Designing a nanobody against a fungal thioredoxin

The target, thioredoxin from Pezizomycotina: MASSGVHNLQAHNSKADFDSARAETGTLMVVDFFATWCGPCKAIAPQVVKMSSTYPSARFYKIDVDEVPEVAQELSIRAMPTFVLFKDGQEVATVVGANPTALEAAIKQHV

The starting binder, a nanobody: QVQLQESGGGLVQAGGSLRLSCAASGNNFSLYSQGWYRQAPGKEREFVAAIDSSGYTDYADSVKGRFTISRDNAKNTVYLQMNSLKPEDTAVYYCASGGDRYWGQGTQVTVSS

Predicted complex (target, then binder):
């Protein structure tokens, strides 16, 4: 598992891979829920990649809500981007919108 | 699988309005994002507007405030209301479903000055 970079869960069995990734203990999991047409999602993406390098102990993932909509539905994603943070299987934070300051603050708090 | 059929294109004078419709057939319309793209002669296809399953919308900067996307899940139809049209809006408009996975054949919109 790489210590940096944003992993696209659509490239794996995304629901099963999401469940497996969420169950991993000891490290923060950051999930970027996005759509390919979403302008704010595109605008924040480079900053999320930089954060993945800044916080290599955190695991970064992205999920396209149109590839496998059931994960987004399960988590009631209602705006994009939405970032959901998990630690030890538990949702510990949610950041709605392209707010890199709020996202980085949440990551710092839980890493 | 989704099949998409656009309608409502045509010729309109600048400042005018058109409403495009896109009827979808197939299962799971309500689960996917629906959107509109356009392609002018000699240009790349560009994003216009999209609406996701929860009703969240996004628009290209060039159309914000003038175009409105909406969906009617009971009719499996997505709409694009185009107001204050400009000659620069002249293009073939394509309906898309699931982001960029499924495409219609396009409908021509021509805005004359």

The site spans the target's exposed W37 and neighbouring C38 to P40, a stretch from V65 to Q73 that includes the acidic D66 and E67, and a loop from S76 to M80. Numbering is sequential along each chain rather than following an antibody scheme. All structures and effects here come from computation, not experiment. Each variant changes the incumbent, the best binder so far, and is compared with it.

Variant 1. In CDR1, L31 grazes target P69 and Q73, and Y32 grazes target D66. What consequence do L to M at position 31 and Y to D at position 32 have for binding? Result: Predicted binding becomes weaker, and the starting design stays. No reliable pose emerges. A new negative charge near target D66 may be unwelcome, but the two changes cannot be separated.

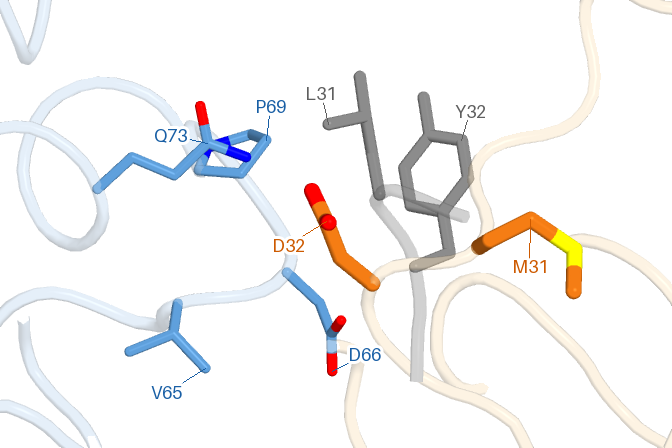
L to M at 31 and Y to D at 32, laid onto the earlier pose near target D66, P69 and Q73, with old side chains gray, new ones orange and target residues blue. Only one of the repeated predictions is pictured each time, with dashes for its possible hydrogen bonds; a bond that most other predictions lack is treated as absent in the text.

Variant 2. D58 in CDR2 lies against target W37 and hydrogen-bonds to the backbone of target G39. Is binding worse or better with D to G at position 58? Result: Worse, by prediction, so the change is dropped. The binder's placement becomes uncertain, plausibly because glycine has no side chain to make either contact.

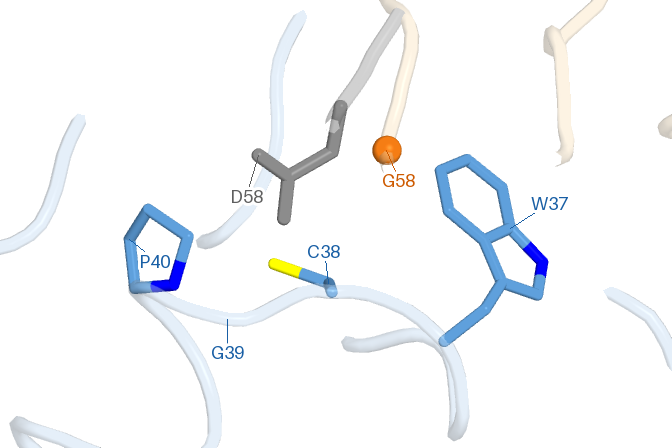
D to G at 58, with target W37, G39 and P40.

Variant 3. Y56 in CDR2 covers target W37, A79 and M80 and hydrogen-bonds to the M80 backbone. Which direction does affinity move with Y to S at position 56? Result: Downward in the model, and Y56 stays. The complex has no dependable arrangement. Serine is probably too small to span the surface the ring covers.

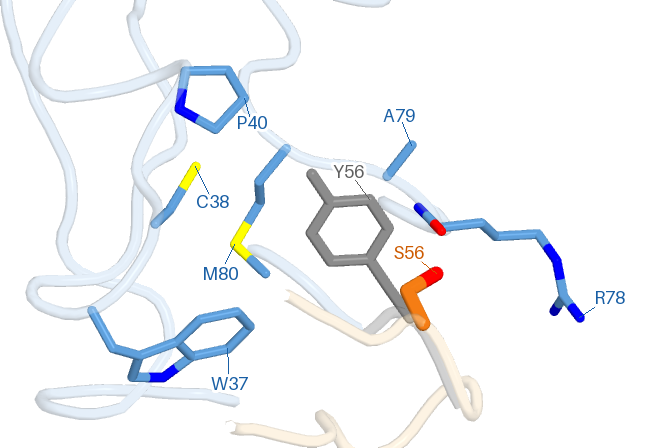
Y to S at 56, laid onto the earlier pose beside target W37, A79 and M80.

Variant 4. D52 in CDR2 rests against target W37 and M80. What consequence does D to L at position 52 have? Result: Predicted binding becomes stronger, and this is the new incumbent. Leucine touches the same two residues. Burying a carboxylate against nonpolar groups costs it its water, a penalty that leucine probably avoids.

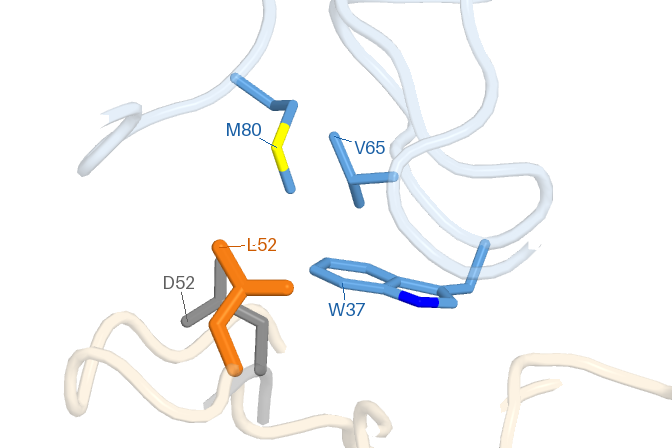
D to L at 52, with target W37, V65 and M80.

Variant 5. L52 contacts target W37 and M80, while the backbone of G99 in CDR3 hydrogen-bonds to target D66. Is binding worse or better with L to G at position 52 and G to L at position 99? Result: Much worse, as computed, and neither is kept. No convincing pose remains. Lost packing at 52, crowding at 99 or both could be responsible.

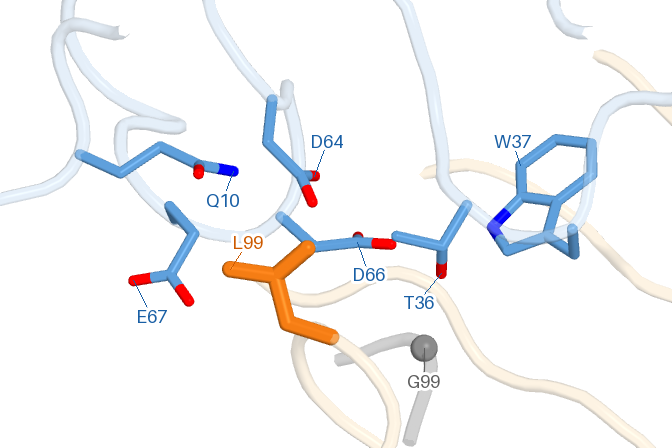
G to L at 99, laid onto the earlier pose near target T36, W37 and D66.

Variant 6. In the incumbent, D58 leans on target W37. Which direction does affinity move with D to W at position 58? Result: Sharply downward in the prediction, so D58 stays. The binder finds no settled placement. Since glycine also loses here, the position seems to suit a compact polar side chain, with little room for a large ring.

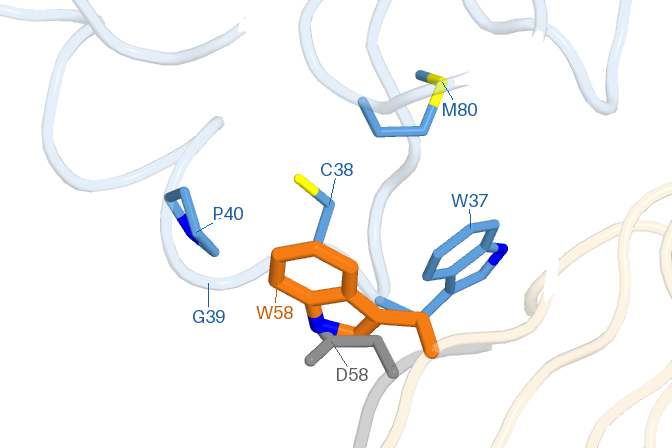
D to W at 58, with target W37, G39 and P40.

Variant 7. S33 in CDR1 touches target W37 and hydrogen-bonds to both W37 and D66. What consequence does S to D at position 33 have? Result: Predicted binding becomes far weaker, and serine is retained. The model cannot place the binder with confidence. Aspartate likely repels target D66 and cannot replace the hydroxyl as a hydrogen-bond donor.

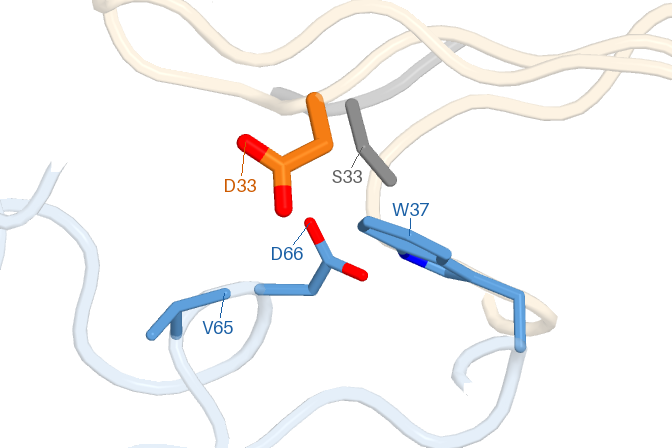
S to D at 33, with target W37, V65 and D66.

Variant 8. L31 sits against target P69, and A50 in CDR2 against target W37. Is binding worse or better with L to Y at position 31 and A to I at position 50? Result: Far worse in the model, and both are discarded. The pose is unresolved. Both changes add bulk, and either might crowd the interface.

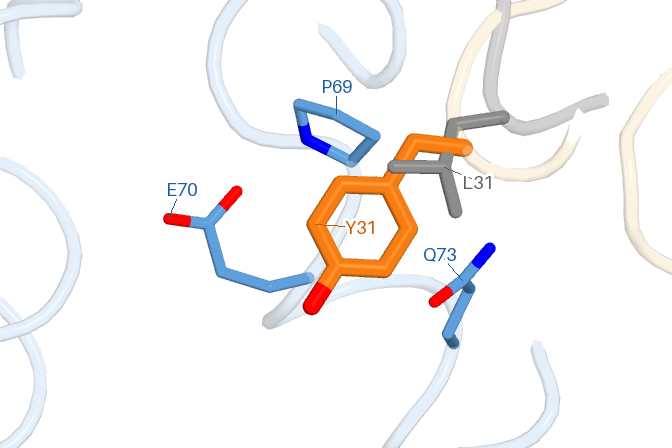
L to Y at 31, with target P69, E70 and Q73.

Variant 9. G98 in CDR3 only brushes target D66. Which direction does affinity move with G to R at position 98? Result: Upward, as predicted by the model, making this the incumbent. R98 lies along target D66 and hydrogen-bonds to its backbone. The added reach probably helps, and positive charge may suit this acidic patch even without a salt bridge.

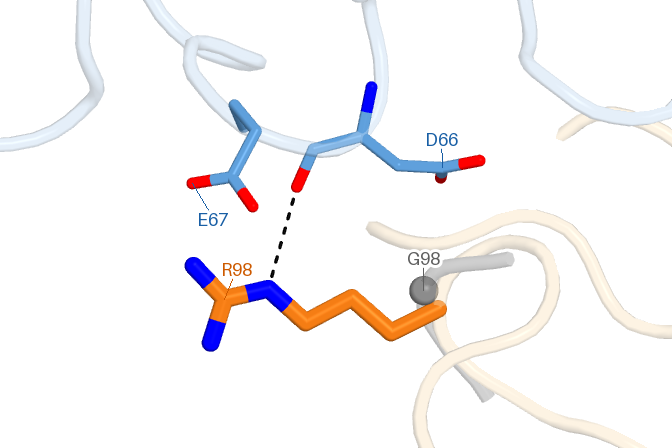
G to R at 98, with target D66 and E67.

Variant 10. Y56 still covers target W37, A79 and M80. What consequence does Y to K at position 56 have? Result: Computed binding becomes much weaker, so tyrosine remains. No trustworthy pose appears. Lysine has length but no flat face, and its charge seems a poor match for this nonpolar surface.

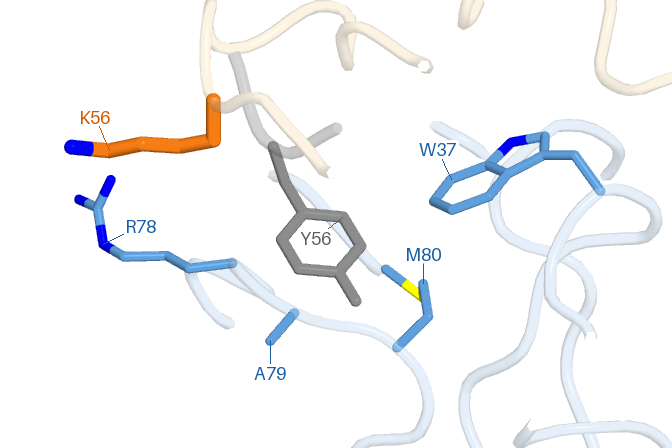
Y to K at 56, with target W37, R78, A79 and M80.

Variant 11. R101 in CDR3 forms salt bridges with target D64 and E67 and lies against E67. Is binding worse or better with R to N at position 101? Result: Much worse, by prediction, and R101 stays. Asparagine hardly reaches target E67. Binder Y56 gains contact with target R78, but binder S54 loses its hydrogen bond to that residue's backbone. A short, neutral side chain apparently offers neither charge pairing nor enough packing.

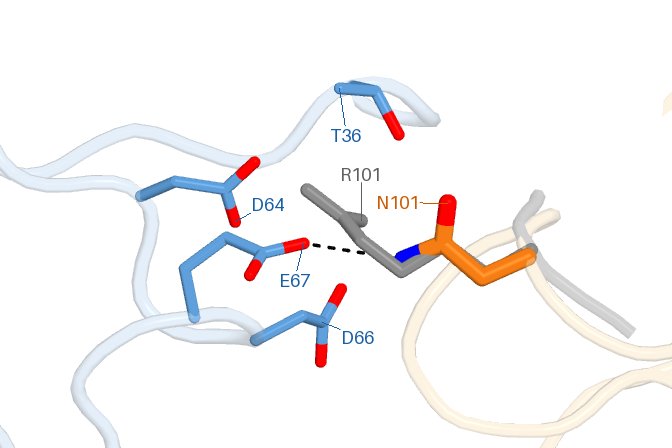
R to N at 101, with target D64, D66 and E67.

Variant 12. L52 nestles against target W37 and M80. Which direction does affinity move with L to V at position 52? Result: Steeply downward in the model, so leucine is kept. Valine touches the same two residues, so the contacts do not explain the drop. Its shorter shape, branched close to the backbone, may fill the space less well.

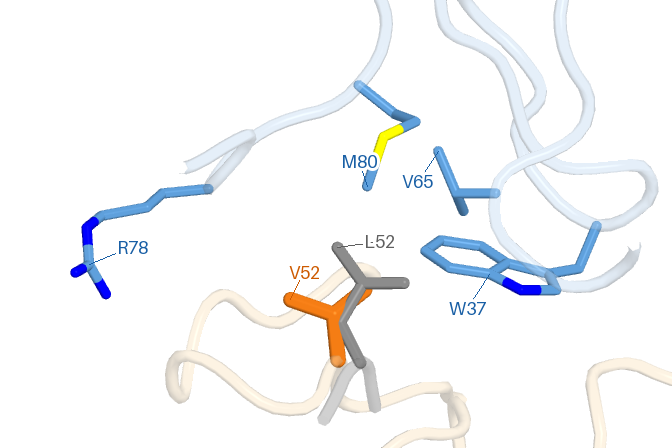
L to V at 52, with target W37, V65 and M80.

Variant 13. Y56 lies across target W37, A79 and M80. What consequence does Y to M at position 56 have? Result: Predicted binding becomes far weaker, and the incumbent stands. Methionine reaches all three plus target R78, and binder L31 picks up target P69, but binder S54 loses its hydrogen bond to the R78 backbone. Together with serine and lysine, this suggests that tyrosine's rigid ring or its hydroxyl matters.

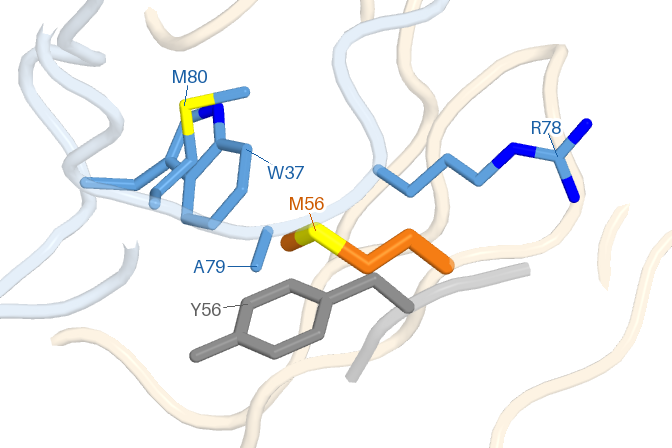
Y to M at 56, with target W37, R78, A79 and M80.

Variant 14. R101 pairs with target D64 and E67. Is binding worse or better with R to Y at position 101? Result: Neither; it is predicted to be about the same, and arginine stays. Tyrosine rests on target E67 without salt bridges. Binder L31 gains target P69 and binder R98 bonds to the E67 backbone, while binder S33 loses its W37 contacts and its backbone bond to D66. Unlike asparagine, a large ring may pack well enough to offset the lost charge.

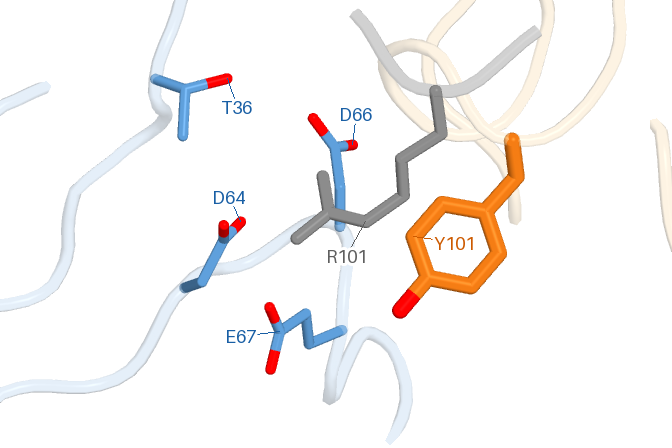
R to Y at 101, with target D64, D66 and E67.

Variant 15. G99 hydrogen-bonds through its backbone to target D66. Which direction does affinity move with G to I at position 99? Result: Far downward, as computed, so glycine remains. The docking becomes uncertain. This lone change suggests that the loop needs glycine's small size or backbone freedom, which could also contribute to the loss in variant 5.

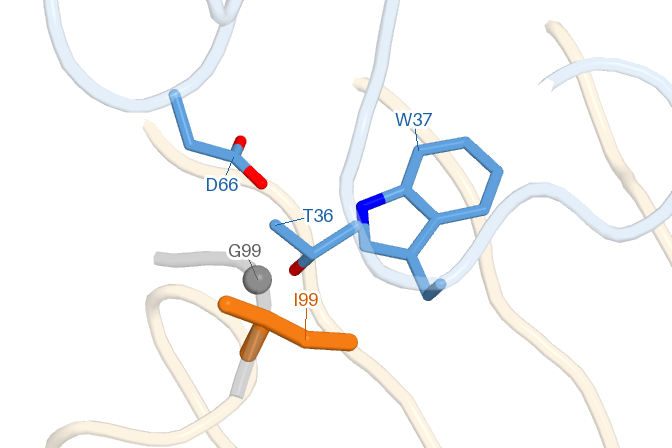
G to I at 99, with target T36, W37 and D66.

Variant 16. L31 now touches target Q73, while S53 in CDR2 has no lasting contact. What consequence do L to M at position 31 and S to W at position 53 have? Result: Predicted binding becomes stronger, and both enter the incumbent. M31 meets target P69, and W53 lies on target A72 and Q73. Covering more of this helix plausibly helps, though neither change can be credited alone.

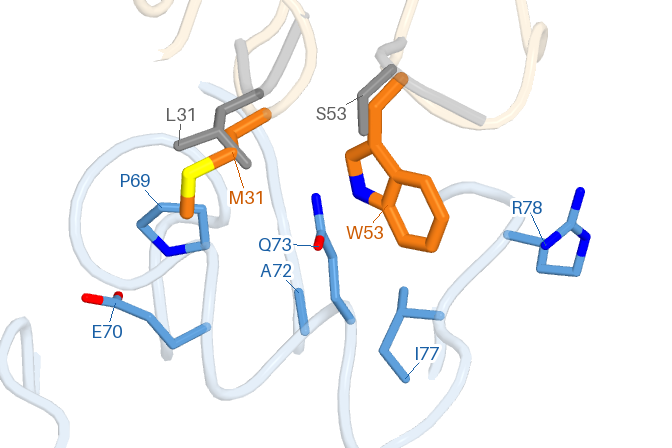
L to M at 31 and S to W at 53, with target P69, A72 and Q73.

Variant 17. Y32 now rests on target D66 and P69. Is binding worse or better with Y to T at position 32? Result: Neither; modelled binding is roughly unchanged, and the change is not adopted. Threonine makes no persistent contact. Binder M31 shifts from target P69 to Q73, binder R98 gains bonds to the D66 and E67 backbones, and binder S33 lets go of target W37. These gains and losses may cancel.

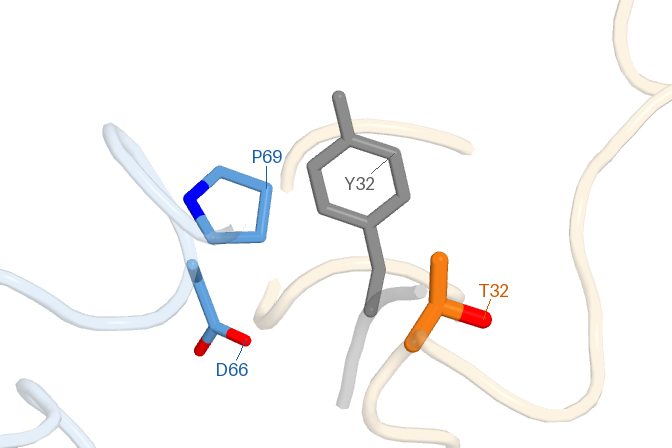
Y to T at 32, with target D66 and P69.

Variant 18. Y32 again starts against target D66 and P69. Which direction does affinity move with Y to I at position 32? Result: Upward in the prediction, giving a new incumbent. I32 keeps the P69 contact. Binder F29 gains target P69 and E70, and the backbone of binder N28 bonds to target Q73. Meanwhile, binder M31 leaves P69, and binder S33 loses a hydrogen bond to W37 and its backbone bond to D66. A compact nonpolar residue may let CDR1 settle against the helix while holding P69, which threonine does not.

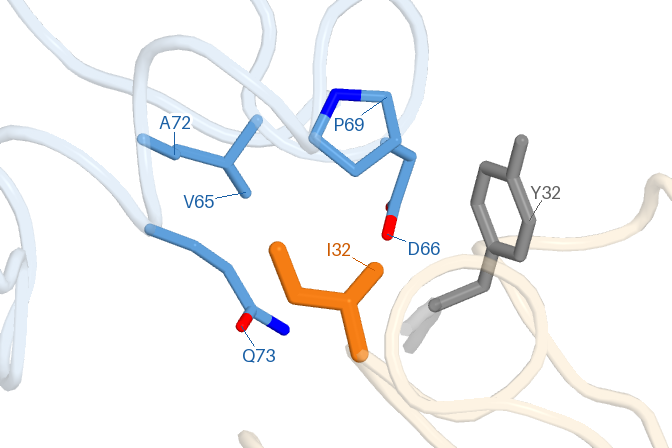
Y to I at 32, with target D66, P69 and Q73.

The best design overall is variant 18, which carries M31, I32, L52, W53 and R98. It is predicted to bind far better than the start, with a confidently modelled interface.

Its sequence: QVQLQESGGGLVQAGGSLRLSCAASGNNFSMISQGWYRQAPGKEREFVAAILWSGYTDYADSVKGRFTISRDNAKNTVYLQMNSLKPEDTAVYYCASRGDRYWGQGTQVTVSS

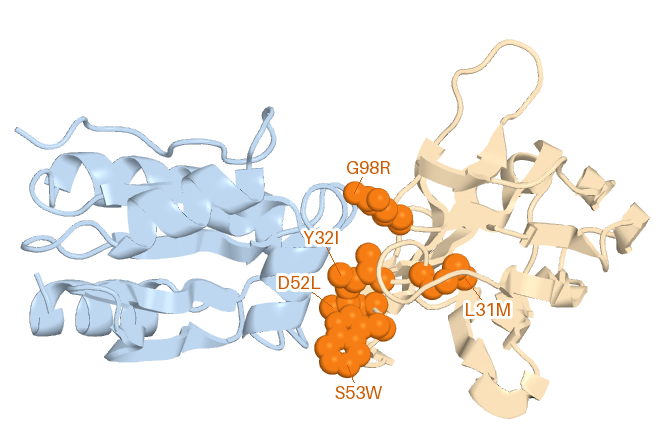
The whole final complex, with the target pale blue, the binder pale orange and side chains that differ from the start as orange spheres.

What does this target want? The predictions favor enclosing target W37 with binder S33, F47, A50, L52, Y56 and D58. They prefer a small hydroxyl at 33, leucine at 52, tyrosine at 56 and compact, polar aspartate at 58. Along the neighbouring target loop, binder W53 ends up against S76 and R78, and W53, S54 and Y56 hydrogen-bond to the backbone at I77, R78 and M80, respectively.

At target D66 and E67, the predictions favor arginine at binder position 98, glycine at 99 and a large side chain at 101, either arginine or tyrosine. Target P69 suits nonpolar partners such as binder F29 and I32. The predictions argue against negative charge close to target D66, bulk at binder position 99, glycine or tryptophan at 58, and shortening the side chains at 52 or 101 to valine or asparagine, respectively. At 56, even a nonpolar replacement that keeps the ring's contacts is expected to weaken binding.